The target is a type II toxin-antitoxin system prevent-host-death family antitoxin from Gemmatimonadota.

Target sequence: MAFHWTPARMDQLERAAREGRRVALSRRGTEFVVVARRLELSGKGEKFVGFLSMTGREIVFELRHIESFEVLG

Starting minibinder: RSKAEIIREARRLFEAFLRRNGLSGEFRRLFERFIREKGESGDFEDEDELLSAFFQELPPDARRVLRRAMAQ

The predicted pose of the binder on its target:
């Protein structure tokens, strides 16, 4: 069974965004390290927005494509 | 977009990052090596993926330096 989202994991990610913490996540086999910005929970899809310092831009992840995550230090 | 366009944009963004953080030309050489060895053969959807893959392929010492710059 692949990674799945739980309320606890959603809370963890939301707190990371509120605190501006870094999150390491994997999407389609590529690991990203981003500053957590926000969760966008709409009826059309659940998304996580992170800031990628190397590009100076926000990047949007669809939660269903995330294979793992860890809030960093 | 084509692979060449993704690489061109990634290079532009990385160069800007290096300038913004006062980082040495060694990182440019590491990036260009990554492009030769894996960038042109890789399957990257966009420059964000390419740059993230580059970061993960860095030697530990270089990765630490870039990680610190990315944090501030």
């Amino acid at each position: 069974m692949a990674f799945h989202w739980t309320p606890a994991r959603m809370d963890q990610l939301e707190r990371a965004a509120r605190e501006g913490r870094r999150v390491a996540l994997s999407r389609r086999g590529t690991e990203f390290v981003v500053v957590a910005r926000r969760l966008e929970l709409s009826g059309k899809g659940e998304k996580f927005v992170g800031f990628l310092s190397m590009t100076g831009r926000e990047i949007v992840f669809e939660l269903r494509h995330i294979e793992s995550f860890e809030v960093l230090g | 977009r084509s692979k060449a366009e993704i690489i061109r944009e990634a290079r532009r963004l990385f160069e800007a990052f290096l300038r913004r953080n006062g980082l040495s030309g060694e990182f440019r050489r590491l990036f260009e090596r990554f492009i030769r060895e894996k960038g042109e053969s890789g399957d990257f959807e966009d420059e964000d993926e390419l740059l993230s893959a580059f970061f993960q392929e860095l030697p530990p010492d270089a990765r630490r330096v870039l990680r610190r710059a990315m944090a501030q």

All structures and outcomes here come from computation, not from experiment.

## Design 1: D48V

D48V is predicted to diminish binding. In the binder's third helix, Asp48 rests against the target's Leu52 and Ile59 and forms a salt bridge with its Arg57. Valine could suit the two hydrophobic neighbors but cannot pair with arginine, which may explain the loss. The starting design remains the incumbent, the best so far and the base for further replacements.

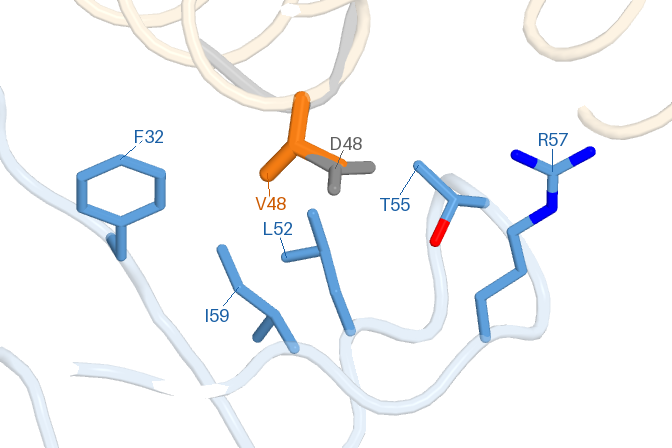
D48V beside target Leu52, Arg57 and Ile59, with the old side chain gray, the new one orange and target residues blue. Dashes in these pictures mark polar contacts in a single prediction; the text goes by what most predictions agree on, which may be fewer bonds.

## Design 2: L13F+F17I+E45G

Predicted affinity is lower with L13F+F17I+E45G. In the binder's first helix, Leu13 touches target Thr55 and Phe17 touches target Met54, while its loop residue Glu45 pairs with target Arg28. The variant cannot be placed reliably, so altered packing and the missing charge are both suspects.

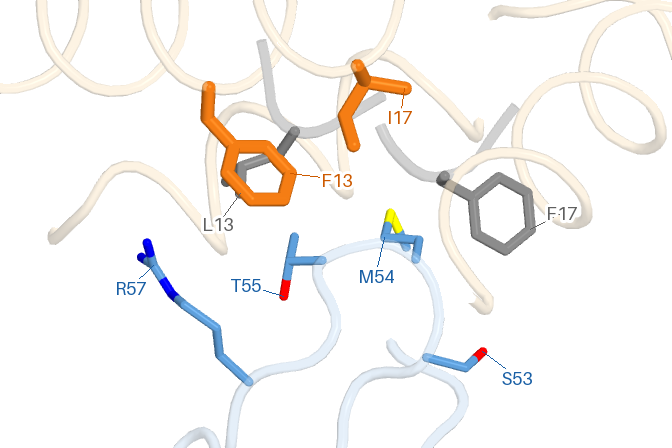
L13F+F17I near target Met54 and Thr55.

## Design 3: L13M

With L13M alone, the binder is predicted to bind more weakly. Methionine is hydrophobic like leucine but more flexible, and may settle less well against target Thr55.

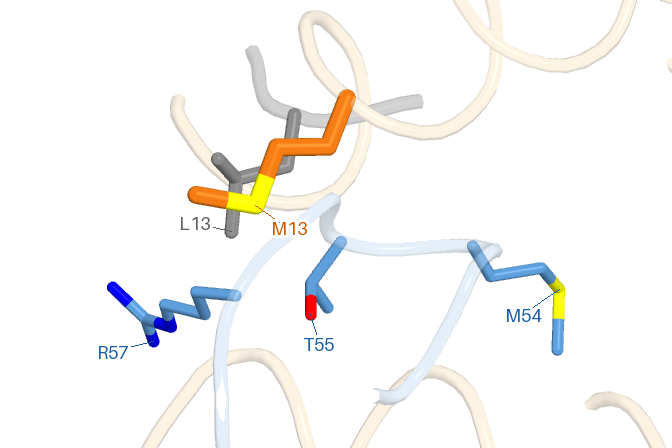
L13M with target Met54, Thr55 and Arg57.

## Design 4: Q56R

Q56R reduces predicted binding. Gln56, in the binder's third helix, lies against target Glu31, so arginine might seem a natural partner. No dependable arrangement emerges, and the original contact does not explain the result.

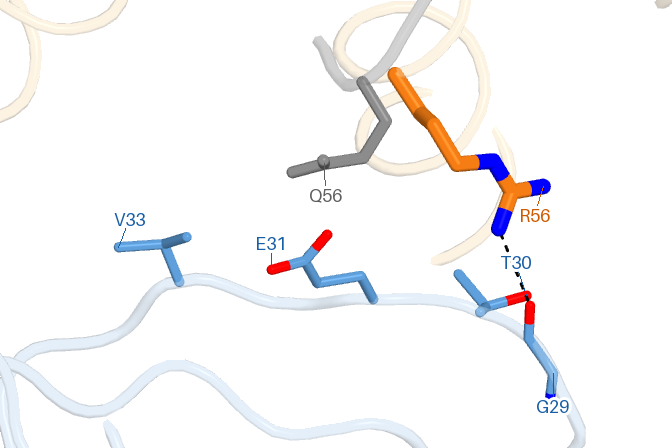
Q56R beside target Gly29, Thr30 and Glu31.

## Design 5: R20F+E47Y+M70V

R20F+E47Y+M70V lowers predicted affinity. Binder Arg20 and the backbone of binder Met70 both hydrogen-bond to target Ser53, and binder Glu47 pairs with target Arg57. The aromatic replacements give up a hydrogen-bond donor and a negative charge, while valine shortens the reach of position 70. Any of these could be responsible.

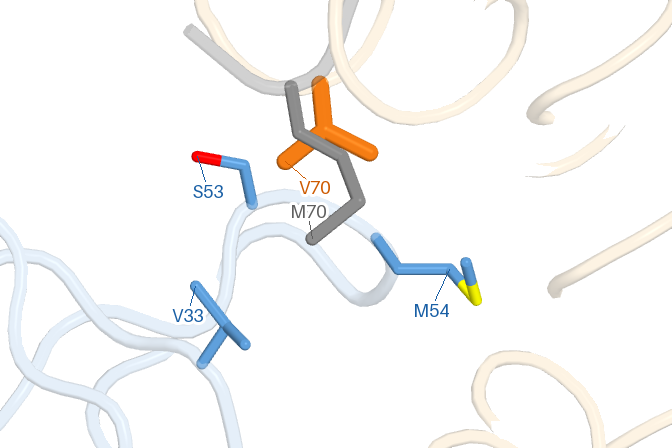
M70V near target Val33, Ser53 and Met54.

## Design 6: D48H+S52H

The D48H+S52H design is predicted to bind more weakly. It again removes the acid facing target Arg57, and puts a ring where the binder's small Ser52 meets target Phe32. Lost charge pairing and crowding are both plausible.

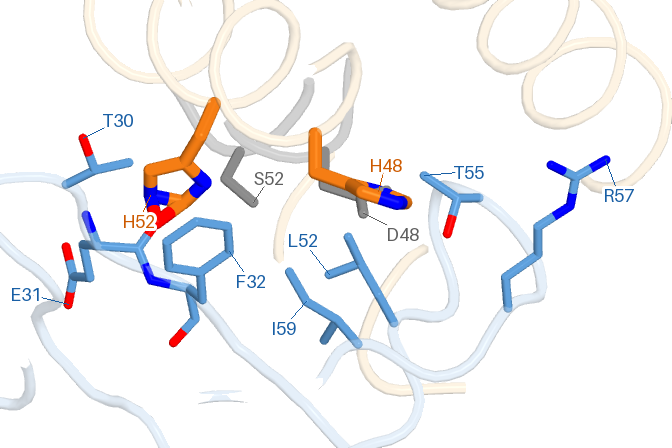
D48H+S52H facing target Phe32, Leu52, Arg57 and Ile59.

## Design 7: F17L+E45D

Predicted binding is reduced by F17L+E45D. Leucine keeps binder position 17 hydrophobic and aspartate keeps position 45 acidic, but both are smaller than the originals. They may fall short of target Met54 and Arg28, respectively.

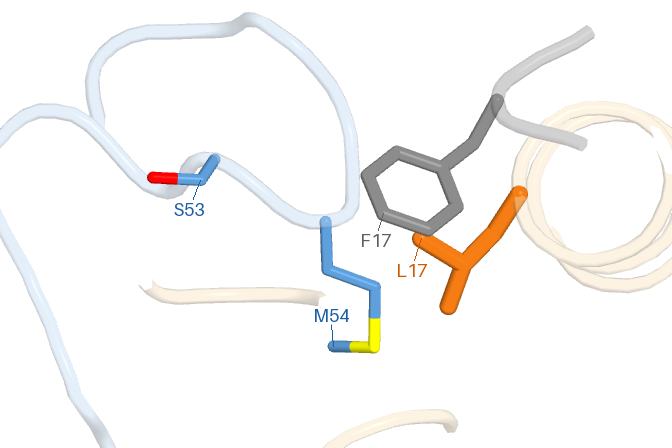
F17L beside target Ser53 and Met54.

## Design 8: S52I+R67W

S52I+R67W is predicted to diminish binding. Arg67, in the binder's fourth helix, sits near the similarly charged target Arg22, so tryptophan removes a possible repulsion. Its bulk, or that of isoleucine against target Phe32, may outweigh any relief, though the variant's placement is uncertain.

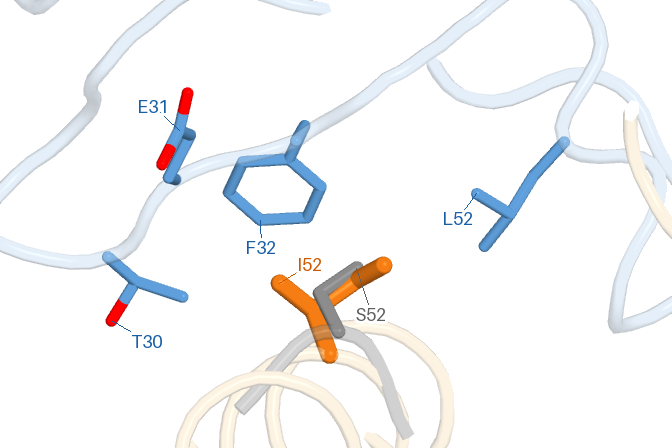
S52I near target Phe32 and Leu52.

## Design 9: L13Y+R20E

With L13Y+R20E, predicted affinity is lower. Glutamate cannot donate the hydrogen bond that binder Arg20 gives to the backbone of target Ser53, and tyrosine needs more room than leucine beside target Thr55. The two effects cannot be separated here.

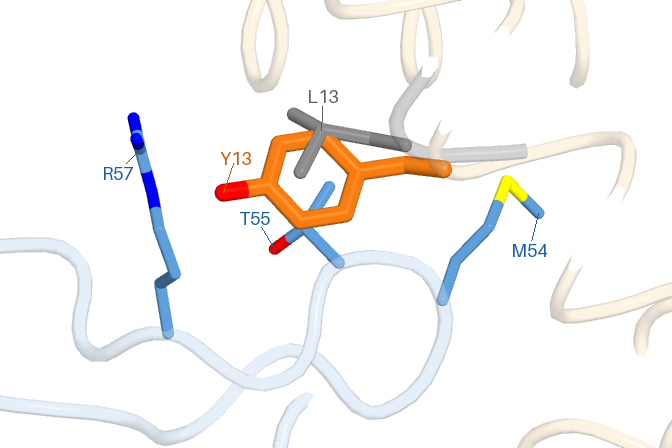
L13Y with target Met54, Thr55 and Arg57.

## Design 10: E9L

E9L is predicted to boost binding. Glu9, in the binder's first helix, only grazes target Arg57, and leucine makes no lasting target contact. Elsewhere, binder Asp43 gains a backbone hydrogen bond to target Arg28. The benefit is probably indirect, perhaps from leucine steadying the helix. This design becomes the incumbent.

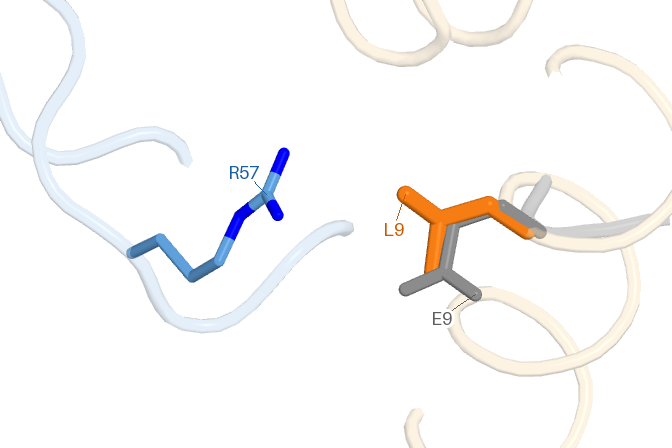
E9L and target Arg57.

## Design 11: L13Y

Adding L13Y to the new incumbent makes predicted affinity far lower. Binder Leu13 rests on target Thr55, whereas the tyrosine version finds no convincing position. The larger ring seems hard to accommodate in this version of the binder.

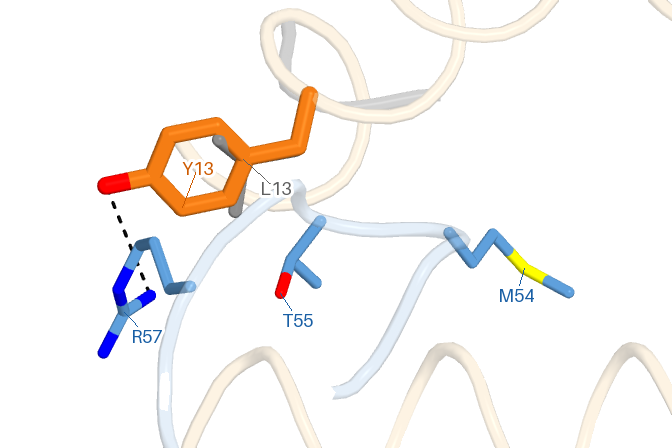
L13Y near target Thr55 and Arg57.

## Design 12: R8A+R67E

The R8A+R67E design is predicted to bind much more tightly. Binder position 8 has no stable target contact before or after. Binder Arg67 has none in the incumbent either, while Glu67 just brushes target Arg22.

So faint a contact hardly explains the gain. Shedding two positive charges may suit this arginine-rich site, but neither replacement can be credited alone. Both carry forward.

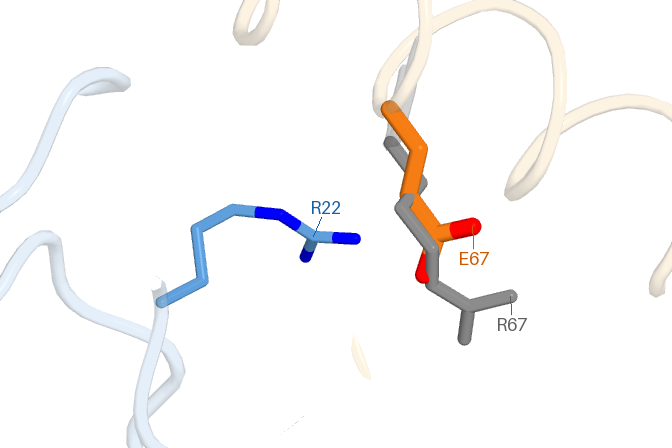
R67E and target Arg22.

## Design 13: F55V+E67R

F55V+E67R improves predicted binding. In the binder's third helix, Phe55 touches target Val33 and Met54, and valine keeps only the Met54 contact. The restored binder Arg67 now lies against target Val33 and forms a salt bridge with target Glu31, perhaps using space the ring vacates.

Binder Asp48 also gains a hydrogen bond to target Thr55. Meanwhile, binder Phe17 and Met70 lose their packing against target Ser53, as does binder Gln56 against target Glu31. This is the new incumbent.

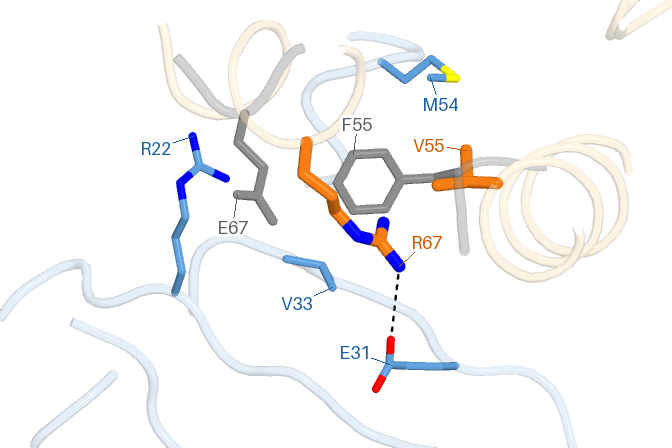
F55V+E67R with target Arg22, Glu31, Val33 and Met54.

## Design 14: D48S+V55W

Predicted binding is sharply reduced with D48S+V55W. Binder Asp48 now engages target Leu52, Thr55, Arg57 and Ile59, and serine cannot reproduce its salt bridge. Tryptophan also adds considerable bulk beside target Met54, where it might displace binder Arg67.

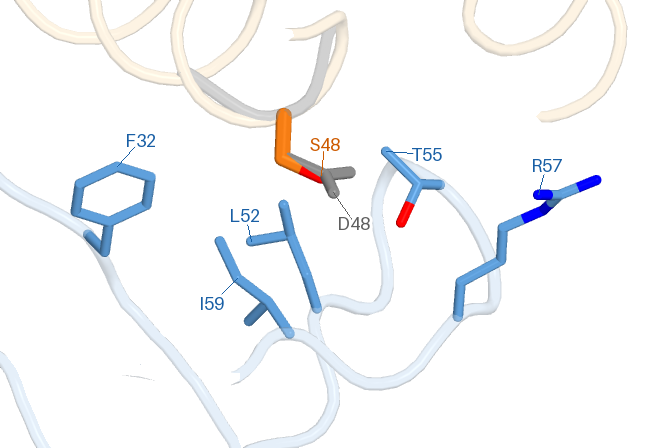
D48S among target Leu52, Thr55, Arg57 and Ile59.

## Design 15: E49D

E49D is predicted to diminish binding greatly. From the binder's third helix, Glu49 forms salt bridges with target Arg27 and Arg28 and leans on target Thr30 and Phe32. Aspartate has the same charge but is one carbon shorter, which suggests that reach matters here.

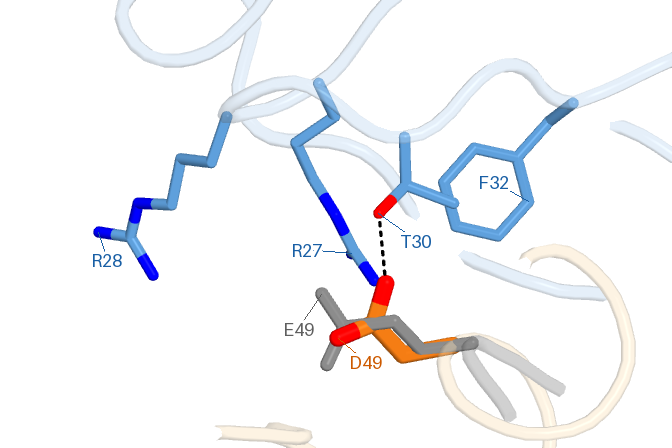
E49D facing target Arg27, Arg28, Thr30 and Phe32.

## Design 16: E45N+E49L

E45N+E49L gives a far lower predicted affinity. Both binder glutamates pair with target Arg28, and both replacements are neutral. Leucine might still cover target Phe32, but would leave the nearby arginines short of partners.

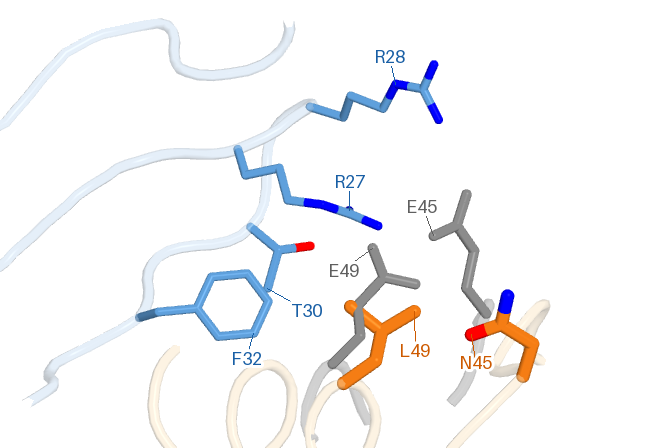
E45N+E49L near target Arg27, Arg28 and Phe32.

## Design 17: F14Y+F17I+E49G

With F14Y+F17I+E49G, the binder is predicted to bind much more weakly. Its Phe14 and Phe17 both press against target Met54; one gains a polar hydroxyl and the other loses its ring. Glycine removes the salt bridges of binder Glu49 and may also loosen the helix. All three could contribute.

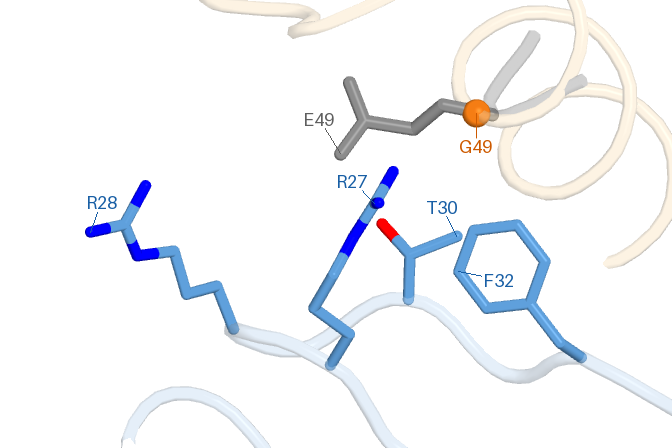
E49G with target Arg27, Arg28, Thr30 and Phe32.

## Design 18: L13Y+L58A+R68A

Predicted affinity is higher with L13Y+L58A+R68A. Binder Tyr13 keeps leucine's contact with target Thr55 and also reaches target Arg57, whose flat, charged tip can suit an aromatic ring. Binder Glu47 stops packing against that arginine but keeps its salt bridge, and binder Gln56 regains contact with target Glu31.

Binder positions 58, in a loop, and 68, in the fourth helix, make no persistent target contact before or after. The contrast with design 11 suggests that these alanines, the intervening replacements, or both help tyrosine fit. All three replacements join the incumbent.

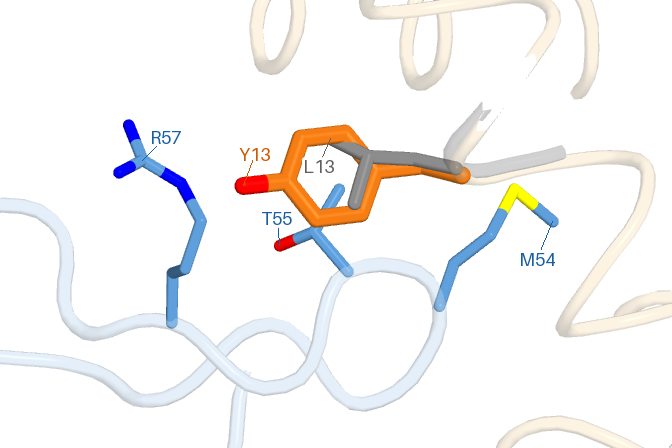
L13Y beside target Met54, Thr55 and Arg57.

## Design 19: E49Q+S52T

E49Q+S52T greatly reduces predicted binding. Glutamine matches the length of binder Glu49 but lacks the charge that pairs with target Arg28. Threonine adds a methyl group where binder Ser52 meets target Phe32. With no trustworthy structure for the variant, either could be the cause.

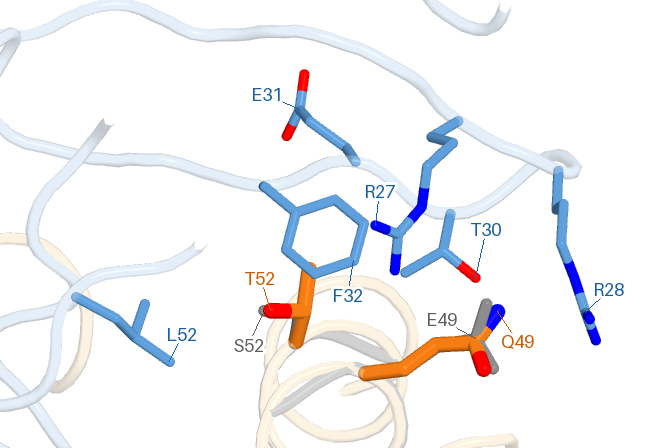
E49Q+S52T laid onto the incumbent's pose, near target Arg27, Arg28 and Phe32.

## What this target wants

Design 18 is the best overall, with far higher predicted affinity than the start and a confidently modelled interface. It carries R8A+E9L+L13Y+F55V+L58A+R68A.

Final sequence: RSKAEIIALARRYFEAFLRRNGLSGEFRRLFERFIREKGESGDFEDEDELLSAFVQEAPPDARRVLRAAMAQ

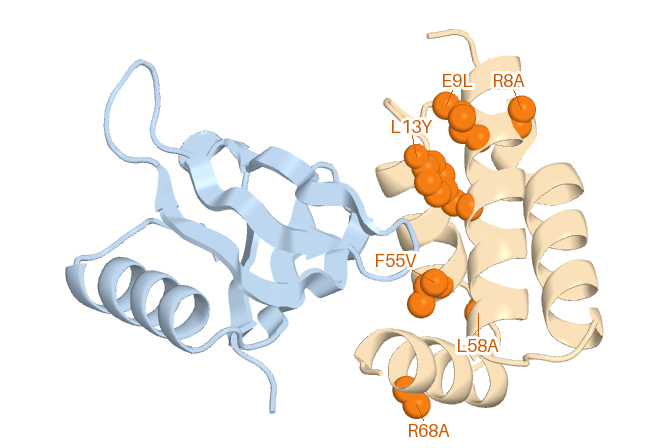
The final complex, with the target pale blue, the binder pale orange and side chains that differ from the start as orange spheres.

The predictions favor acids facing the target's arginines: binder Asp43, Glu45 and Glu49 at Arg28, and binder Glu47 and Asp48 at Arg57. They also favor a hydrophobic cradle for target Met54, built from binder Phe14, Phe17, Leu51, Val55 and Met70. Binder Arg20 and Gln56 add hydrogen bonds to the target's backbone, and a small serine at binder position 52 suits target Phe32.

Other preferences depend on context. Binder Arg67 reaches target Glu31 when introduced alongside Val55, and binder Tyr13 is favored only in combination with other replacements. Positions with little target contact are worth exploring too. The predictions argue against shortening or neutralizing binder Glu49, removing the acid at 48 and, on evidence from combined replacements only, enlarging Ser52 or giving up Phe17 or Arg20.